How can a binder satisfy a surface where greasy and charged groups lie side by side? At this site on dCMP deaminase, a helix exposes methionine, phenylalanine and tryptophan, while nearby loops and helices add histidines, acids and bases. Covering the nonpolar side chains is generally rewarding, but polar groups that lose their water need new partners.

Target sequence: MSIRTSSKSLVSIATFKENNMCESCYHGPIPPTTEVKEETGGNRIVIKAGMIQEAFVPNEGLYAILDPLAKYKKNAETYLKVANQFAQLSKYDGTKVGCVIVKEGNMISHGINGYPKAVNDHIVNQMSREDRLDLAIHAEENALLKLMETGQKPAGSVAYVTHHPCIKCAARLYTAGIYVVVMPKQDEMFMEAWIRPKLEIYERLNMMHFIELDWKL

Starting nanobody sequence: QVQLVESGGGLVQAGGSLRLSCAASGFTVSKLFMAWYRQAPGKEREWVAAISTGGGTTRYADSVKGRFTISRDNAKNTVYLQMNSLKPEDTAVYYCNVVEIYQDRIEEQYWGQGTQVTVSA

Here is the predicted structure of the unmutated complex.
């Protein structure tokens, strides 16, 4: 809850920003009932989800209120290009996937999809395609496992992944304290018809946010 | 080997109808996610319609919703696109797309050679 003072026209701005950016606070998008009215020197904002508050927001603060996830899009192209370069090292014979984990501006882990270290090409070549697919470890999962090896804590981090996560990887990221996943634009048909219906529970319960950018790698 | 053969394209006047077919061989279509895409000259290929592996769920791009209907006949290994109320902007090469999905990821995609649809004003 923000601090209120007796002389403030800005108490709602501070409350609003802190709620959107608080580590222990609401992680979800801005409620759909938000109204914005332009005024001299800023904007008047009315928040109606839960309780109604009126606030005057200077123009420079408006992005944080209207798109509380905007900070995760900053540098996203760079992080996703790095993830994509790692993906090119994948020995997986299907889609090559890369993931980087970023905490407080630092890349603390990365992962690529592939087989466990001890599994050599001879073993893989003797397996059916179905068995190879089942043996393969997803990039998101390998990134989390690498953090276990280094002892770094993933909570409060953001995952930048070259492809949408599967529902199991989403669950693992959530359990590790990663609530935001950023990805480049994916296939529209596949996202709408297959992926979003499986992941909607996370968004509906305000558990995770899947940010799909408007450009492709 | 897997093969997809589109048919049913042609020249039609605005307001008319066409029915595209995509015959598949070399796999069981009931396990596959199937779609239609189109590509107009100088533009990127765009999604048009999709039908779930079981056939119970269909999805359409906004530009064709209400005018196009996708369906499938699993006994014939065939997917259809019924196109009604055609407009000149529907002019494109239409492609059949079949997708194998594993663990929520596209593992293989197959494309037909395409069939030309031309809608005259």
């Amino acid at each position: 809850m923000s601090i209120r003072t007796s002389s403030k026209s800005l108490v709602s701005i501070a409350t609003f920003k802190e709620n959107n950016m608080c580590e222990s606070c609401y992680h979800g998008p801005i409620p759909p009932t938000t109204e914005v009215k332009e005024e001299t020197g800023g904007n008047r904002i009315v928040i109606k989800a839960g309780m109604i508050q009126e606030a005057f927001v200077p123009n420079e603060g408006l992005y944080a209120i209207l798109d509380p996830l905007a900070k995760y899009k900053k540098n996203a192209e760079t992080y996703l290009k790095v993830a994509n370069q790692f993906a090119q090292l994948s020995k997986y014979d299907g889609t090559k996937v890369g993931c980087v984990i970023v905490k407080e501006g630092n890349m603390i882990s990365h992962g690529i999809n592939g087989y466990p270290k001890a599994v050599n090409d001879h073993i893989v070549n003797q397996m059916s395609r179905e068995d190879r697919l089942d043996l393969a470890i997803h990039a998101e999962e390998n990134a989390l496992l690498k953090l276990m090896e280094t002892g770094q804590k993933p909570a409060g981090s953001v995952a930048y992944v070259t492809h949408h996560p599967c529902i199991k990887c989403a669950a693992r990221l959530y359990t590790a304290g990663i609530y935001v996943v950023v990805m480049p634009k994916q296939d529209e048909m596949f996202m709408e018809a297959w992926i979003r219906p499986k992941l909607e529970i996370y968004e509906r319960l305000n558990m995770m946010h899947f940010i799909e950018l408007d450009w492709k790698l | 080997q897997v093969q997809l053969v589109e048919s049913g394209g042609g020249l039609v006047q605005a307001g008319g109808s066409l029915r595209l077919s995509c015959a598949a061989s070399g796999f069981t279509v009931s396990k596959l996610f199937m779609a239609w895409y189109r590509q107009a000259p100088g533009k990127e290929r765009e999604w048009v319609a999709a039908i779930s592996t079981g056939g119970g769920t269909t999805r359409y791009a906004d530009s064709v919703k209400g005018r196009f209907t996708i369906s499938r006949d699993n006994a014939k290994n065939t997917v259809y696109l019924q196109m009604n109320s055609l407009k000149p902007e529907d002019t494109a090469v239409y492609y059949c797309n079949v997708v194998e999905i594993y663990q929520d990821r596209i593992e293989e995609q197959y494309w037909g050679q395409g069939t030309q649809v031309t809608v005259s004003a």

All structures and outcomes here are computed, and none comes from a binding experiment. Residues are numbered sequentially along each chain, without an antibody numbering scheme.

Initially, the nanobody's framework and its first two binding loops, CDR1 and CDR2, meet the target between Asp187 and Trp194. The third loop, CDR3, shares that patch and extends to the target's Tyr92, Asp134 and His138. Each design is built on and compared with the baseline, the best design so far.

What happens with A50S in CDR2 and Y102R in CDR3?

Prediction: The pair is strongly disfavored by the calculation. In the baseline, Ala50 rests against target Met189, while Tyr102 covers target Leu133 and hydrogen-bonds to Asp134. Both replacements are more polar and may sacrifice nonpolar contact, but the design has no reliable modelled placement in which to check this. Neither change is kept.

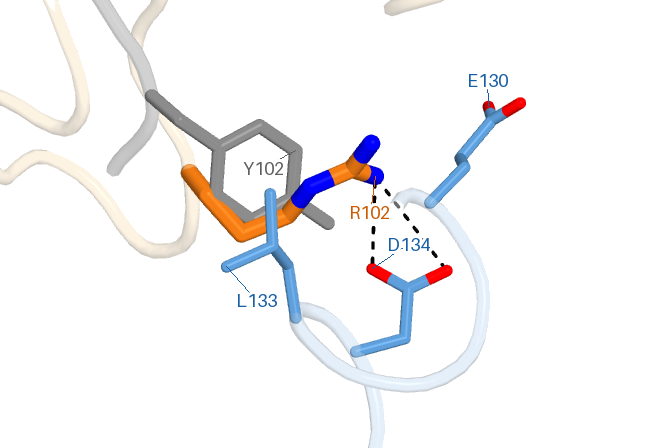
Y102R near target Glu130, Leu133 and Asp134, with the old side chain in gray, the new one in orange and target residues in blue. Only one of the repeated predictions is pictured each time, with dashes for its possible hydrogen bonds; a bond that most other predictions lack is treated as absent in the text.

How does CDR3 respond to D104L with E108Y?

Prediction: Predicted affinity decreases, and the starting design remains the baseline. Binder Asp104 lies against target Cys166, hydrogen-bonds to Trp194 and the Ile167 backbone, and forms a salt bridge with Lys198. Binder Glu108 pairs with target Arg129. The new arrangement is uncertain, but neither replacement carries the negative charge those salt bridges need.

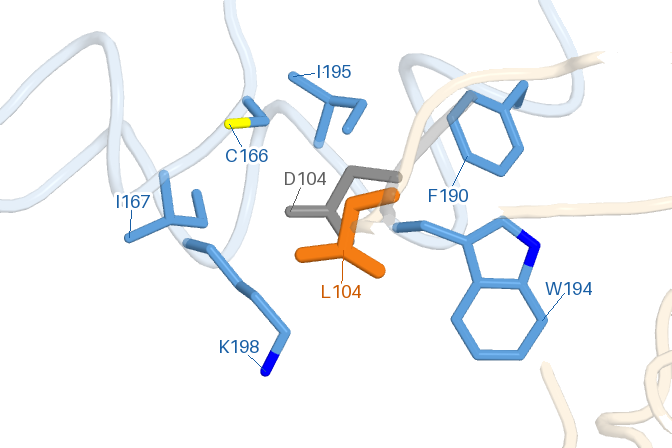
D104L among target Cys166, Ile167, Trp194 and Lys198.

What about A35P in CDR1 with V99A in CDR3?

Prediction: This design is predicted to be advantageous and becomes the baseline. Pro35 presses against target Met189, which Ala35 only grazed, while Ala99 gives up valine's contact with it. Binder Phe33, Thr53 and Arg105 gain contacts with target Phe190, Trp194 and His138 respectively, as framework contacts with target Asp187 and Glu188 disappear. A closer fit around the nonpolar patch may explain the gain, though neither change can be credited alone.

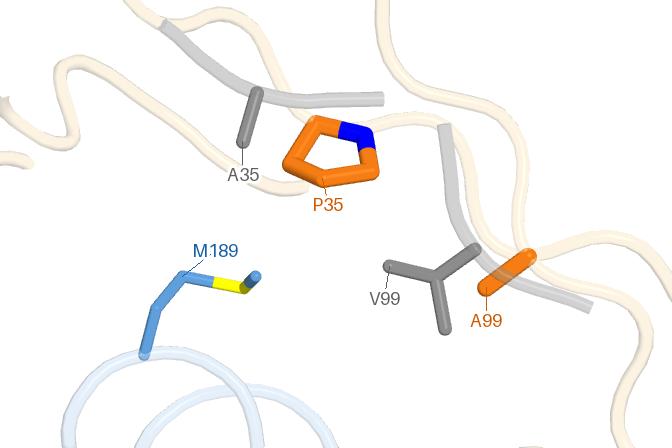
A35P and V99A beside target Met189.

What follows from F33Y in CDR1 and R59K in CDR2?

Prediction: Predicted affinity is essentially unchanged, so the baseline stays. Tyr33 keeps phenylalanine's contacts with target Ala193 and Trp194 but loses Met189 and Phe190. Lys59 touches target Ala193, whereas arginine touched Glu192. Framework gains, including a hydrogen bond from Tyr37 to target Asp187 and a salt bridge from Glu44 to target Lys216, may offset the reduced nonpolar coverage.

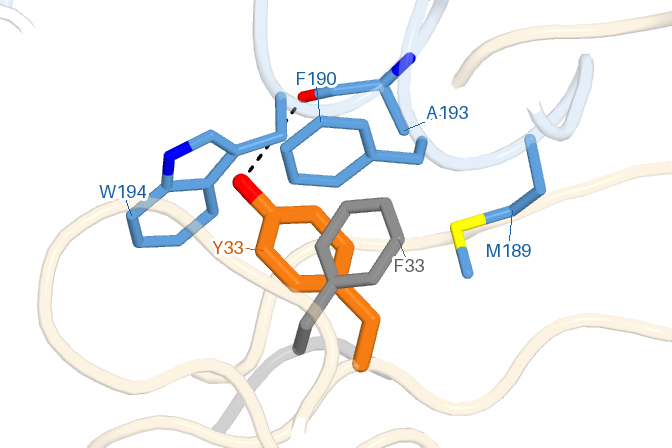
F33Y with target Met189, Phe190, Ala193 and Trp194.

How do I101F and R105D, both in CDR3, fare?

Prediction: Together they are predicted to be severely damaging and are dropped. Ile101 sits on target Phe190 and Trp194. Binder Arg105 contacts target Val97 and His138, bonds to the His164 backbone and pairs with Glu140. No dependable complex emerges; aspartate might repel that glutamate, and the phenyl ring might crowd the target's aromatics.

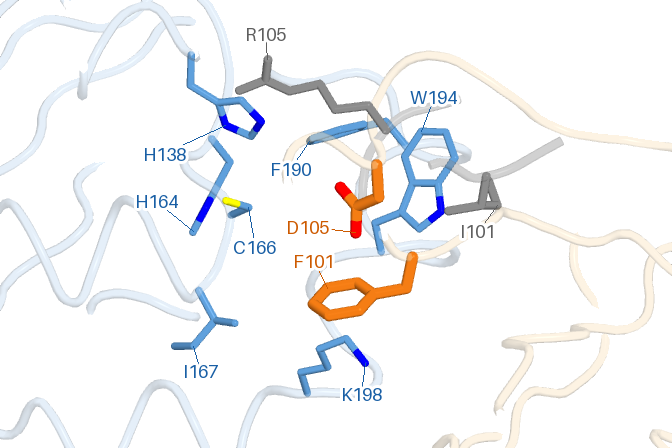
R105D and I101F near target His138, His164, Phe190 and Trp194.

What if D104L is paired with E108D in CDR3?

Prediction: Predicted affinity decreases sharply, leaving the baseline in place. Glu108 now only brushes target Arg129, and aspartate preserves its charge. Suspicion therefore falls on Leu104, which cannot reproduce aspartate's polar bonds to target Ile167, Trp194 and Lys198. That remains an inference, since the changes come together and the binder's position is unresolved.

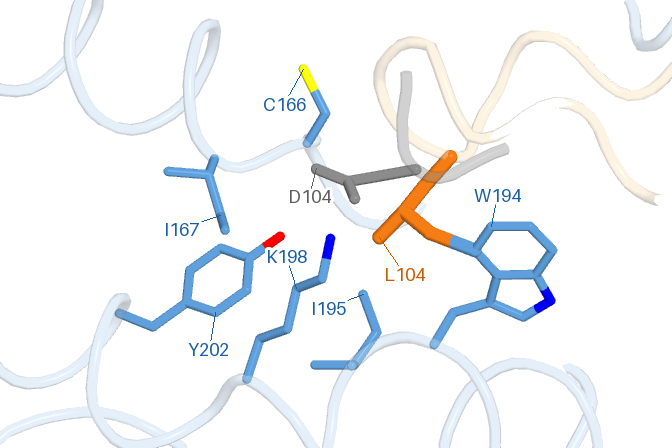
D104L with target Cys166, Ile167, Trp194, Lys198 and Tyr202.

What is the effect of Y102S and E107M in CDR3?

Prediction: The calculation disfavors this design, and it is set aside. Ser102 scarcely reaches target Leu133 and Asp134, losing tyrosine's packing and hydrogen bond. Met107 still lies against target Tyr92 and Leu133 and gains backbone bonds to Thr95, but lacks glutamate's hydrogen bond to Tyr92. Binder Asp104 also loses its bond to target Ile167. The new bonds apparently do not repay these losses.

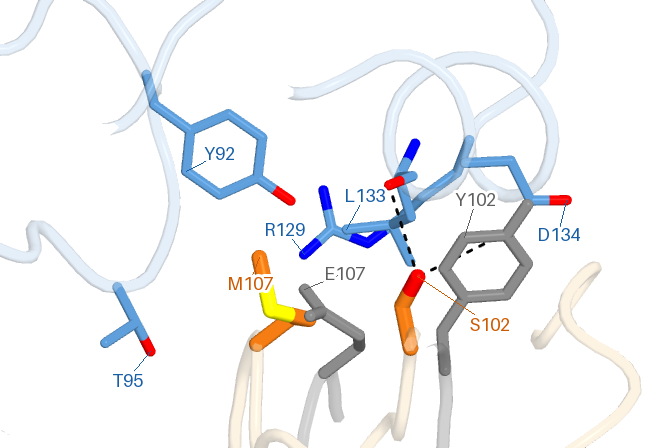
E107M and Y102S beside target Tyr92, Thr95, Leu133 and Asp134.

What does S52I do in CDR2?

Prediction: It is predicted to be tolerated, with no clear gain, and is not carried forward. Isoleucine settles against target Ala193, which serine only skimmed. An alanine offers little surface to bury, which may be why the added contact matters so little.

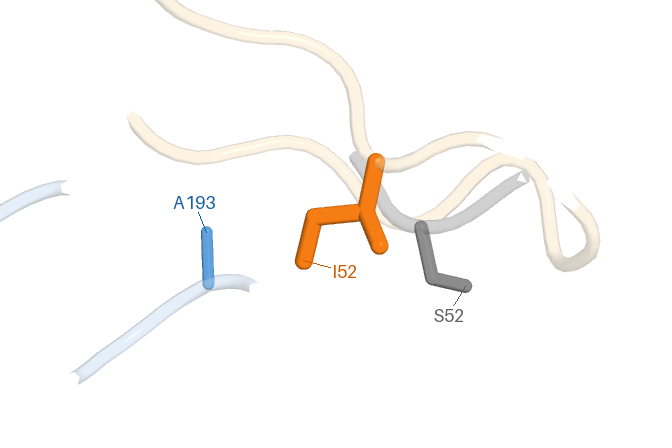
S52I next to target Ala193.

And V29D in CDR1?

Prediction: The calculation is about neutral, and the baseline keeps valine. Val29 makes only glancing contact with target Arg129, and Asp29 finds no lasting partner despite its complementary charge. Elsewhere, binder Trp47 gains contacts with target Glu188 and Glu192, while binder Phe33 leaves target Phe190. Position 29 seems too peripheral to have much influence.

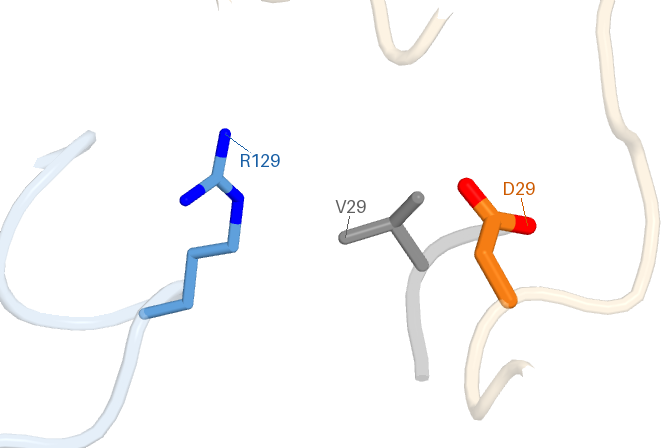
V29D and target Arg129.

What comes of the neighboring CDR3 changes I101D and Y102W?

Prediction: A large decrease in predicted affinity rules out this design. Aspartate puts a charge where isoleucine met target Phe190 and Trp194, probably at a cost in lost hydration. Tryptophan adds bulk and removes the tyrosine hydroxyl beside target Asp134. Without a trustworthy structure of the new complex, either could be responsible.

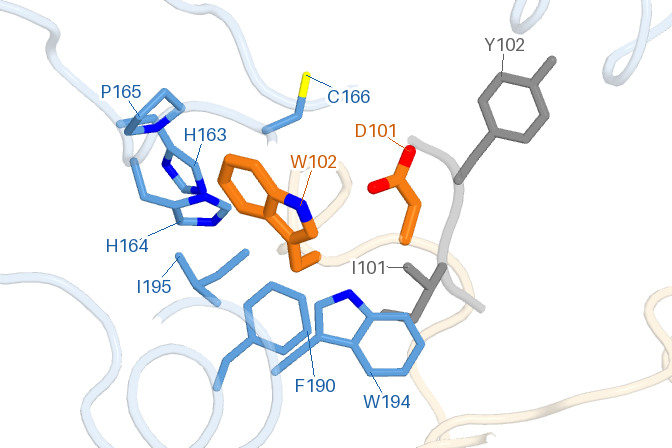
Y102W and I101D laid onto the earlier design's pose, with target His164, Cys166, Phe190 and Trp194.

How does F33I in CDR1 compare with the baseline?

Prediction: Predicted affinity increases, and Ile33 joins the baseline. It touches the same target residues as phenylalanine: Met189, Phe190, Ala193 and Trp194. Binder Trp47 gains target Glu188 and Glu192, and binder Ser52 replaces Thr53 against target Trp194, although binder Asp104 loses its salt bridge to target Lys198. The smaller, branched side chain may let its neighbors settle more comfortably on the helix.

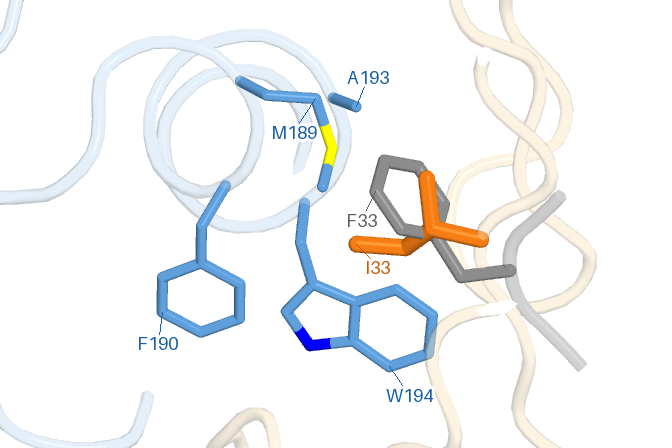
F33I against target Met189, Phe190, Ala193 and Trp194.

What happens when G54D in CDR2 accompanies I101V in CDR3?

Prediction: The pair is favored by the calculation, and both changes are kept. Gly54 had no stable contact, whereas Asp54 leans on target Trp194 and forms a salt bridge with Lys198. Val101 preserves isoleucine's contacts with target Phe190 and Trp194, while binder Ile33 leaves target Ala193. Giving the lysine an acidic partner again is a plausible benefit, but the smaller valine may also contribute.

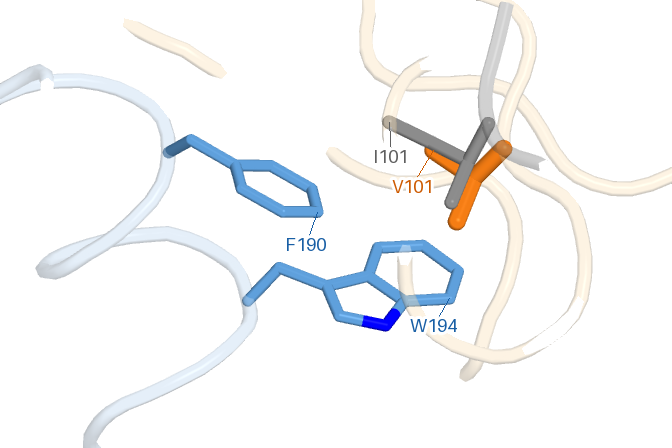
I101V beside target Phe190 and Trp194.

What about T28V in CDR1 with I106P in CDR3?

Prediction: This combination is predicted to be highly damaging, so the baseline stands. Thr28 hardly meets target Arg129, whereas Ile106 rests on target Phe190. Proline restricts the backbone and removes its amide hydrogen, so a distorted CDR3 is the likelier cause, although the modelled placement is too uncertain to show it.

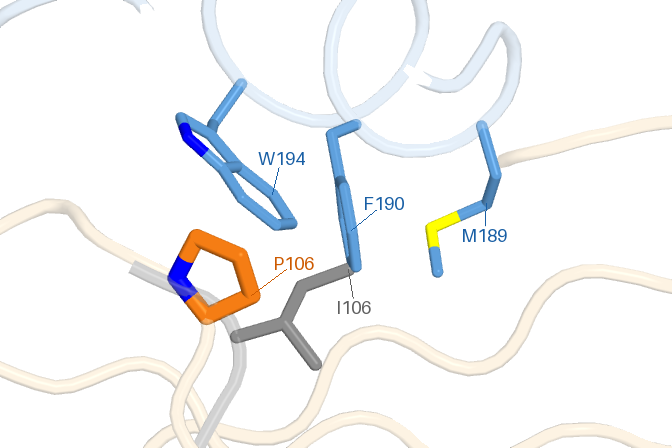
I106P near target Met189, Phe190 and Trp194.

How does a design with R59K in CDR2 and V101Y in CDR3 fare?

Prediction: It is heavily disfavored by the calculation and discarded. Arg59 lies along target Glu192 and Ala193 and bonds to the Glu192 backbone, while Val101 meets target Phe190 and Trp194. No convincing complex is found. Because R59K was tolerated in an earlier pairing, crowding by tyrosine is the stronger suspect.

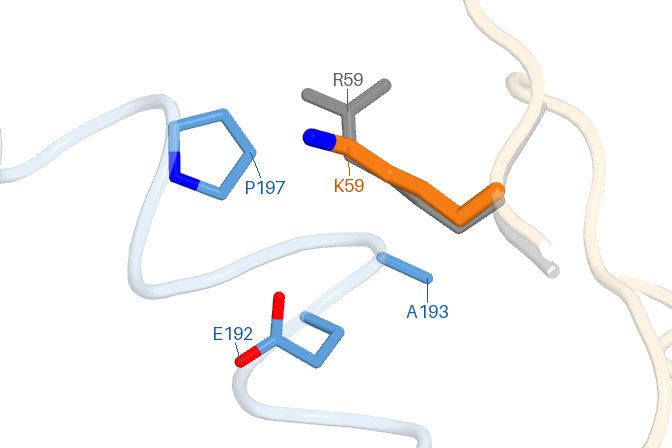
R59K laid onto the earlier design's pose, with target Glu192, Ala193 and Pro197.

What do D104W and E107M do to CDR3?

Prediction: Predicted affinity decreases greatly, and neither is retained. In the baseline, Asp104 hydrogen-bonds to target Ile167 and Trp194, and Glu107 to target Tyr92. The new geometry is unresolved, but both carboxylates are gone, and tryptophan may be too large for the space beside target Cys166.

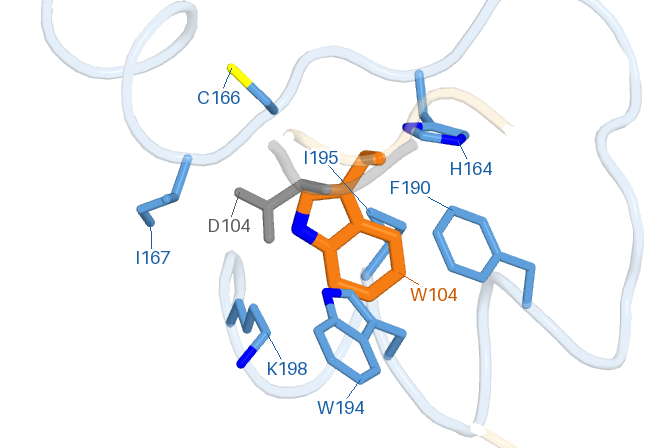
D104W laid onto the earlier design's pose, among target Cys166, Ile167, Trp194 and Lys198.

What does the CDR3 change D104H do alone?

Prediction: It is predicted to be very damaging, and aspartate stays. This design isolates position 104, and the binder can no longer be placed with confidence. Histidine is polar, but its larger, mostly neutral ring probably cannot match a carboxylate in accepting hydrogen bonds from both target Trp194 and the Ile167 backbone.

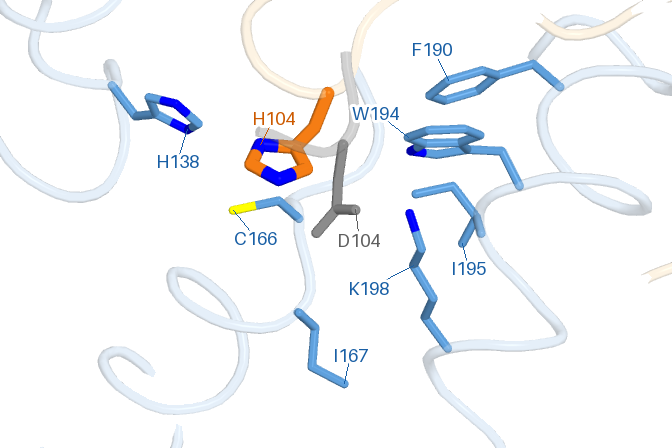
D104H with target His138, Cys166, Ile167 and Trp194.

What results from D54G in CDR2 together with R105Y in CDR3?

Prediction: The calculation strongly disfavors the pair, so the baseline holds. Gly54 surrenders the contact with target Trp194 and the salt bridge to Lys198. Tyr105 keeps arginine's contacts with target Val97 and His138 and adds Thr95 and His163, yet binder Tyr102 and Asp104 lose their hydrogen bonds to target Asp134 and Ile167 respectively. Extra packing seems a poor trade for these polar links, though the two changes cannot be separated.

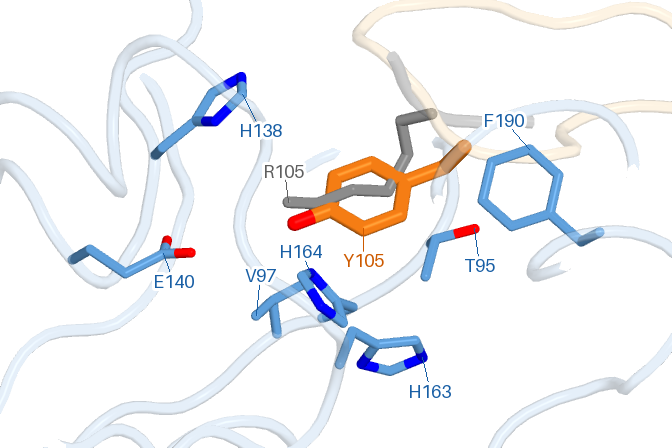
R105Y among target Thr95, Val97, His138 and His163.

What is the effect of D104G in CDR3?

Prediction: Predicted affinity decreases steeply, and the change is not adopted. Glycine removes the side chain that touched target Cys166 and bonded to Ile167 and Trp194, and it may loosen the loop. No reliable arrangement is found. Since both glycine and histidine are disfavored here, loss of the carboxylate explains the pattern better than crowding alone.

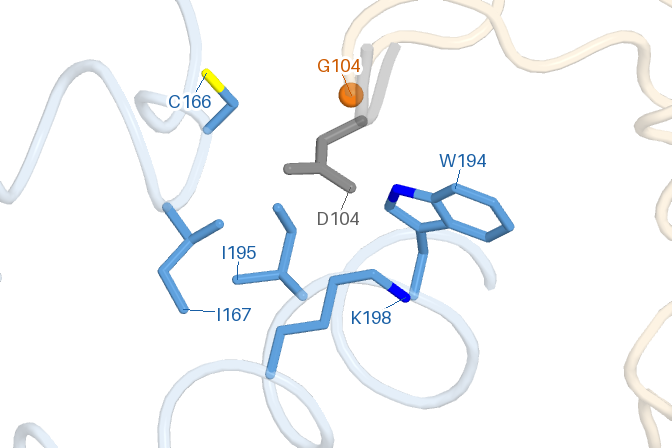
D104G near target Cys166, Ile167, Trp194 and Lys198.

Which design comes out best overall?

The design carrying F33I, A35P, G54D, V99A and I101V is strongly favored by the calculation over the starting nanobody, with moderate confidence in its modelled interface.

Final sequence: QVQLVESGGGLVQAGGSLRLSCAASGFTVSKLIMPWYRQAPGKEREWVAAISTDGGTTRYADSVKGRFTISRDNAKNTVYLQMNSLKPEDTAVYYCNVAEVYQDRIEEQYWGQGTQVTVSA

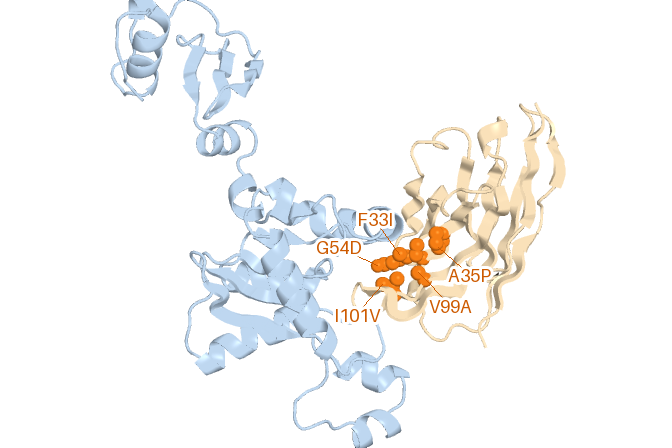
The whole final complex, with the target in pale blue, the binder in pale orange and side chains that differ from the start as orange spheres.

What does this target want from a binder?

The predictions favor compact nonpolar side chains over the target's Met189, Phe190 and Trp194, supplied by binder Ile33, Pro35, Val101 and Ile106, with support from Trp47 and Ala50. Fit appears to matter more than size: isoleucine is preferred to phenylalanine at 33, and designs with an aromatic or an acid at 101 are strongly disfavored, though each carries a second change.

Around that patch, they favor specific polar partners. The clearest is binder Asp104, which accepts hydrogen bonds from target Trp194 and the Ile167 backbone; every design replacing it lowers predicted affinity. Paired changes also support an acid at binder position 54 for target Lys198, tyrosine at 102 for target Leu133 and Asp134, arginine at 105 beside target Val97 and His138, and glutamate at 107 for target Tyr92.

The predictions argue against trading these hydrogen bonds for nonpolar bulk and, less directly, against proline at binder position 106. The changes tried at binder positions 29 and 52 are tolerated but bring no predicted gain.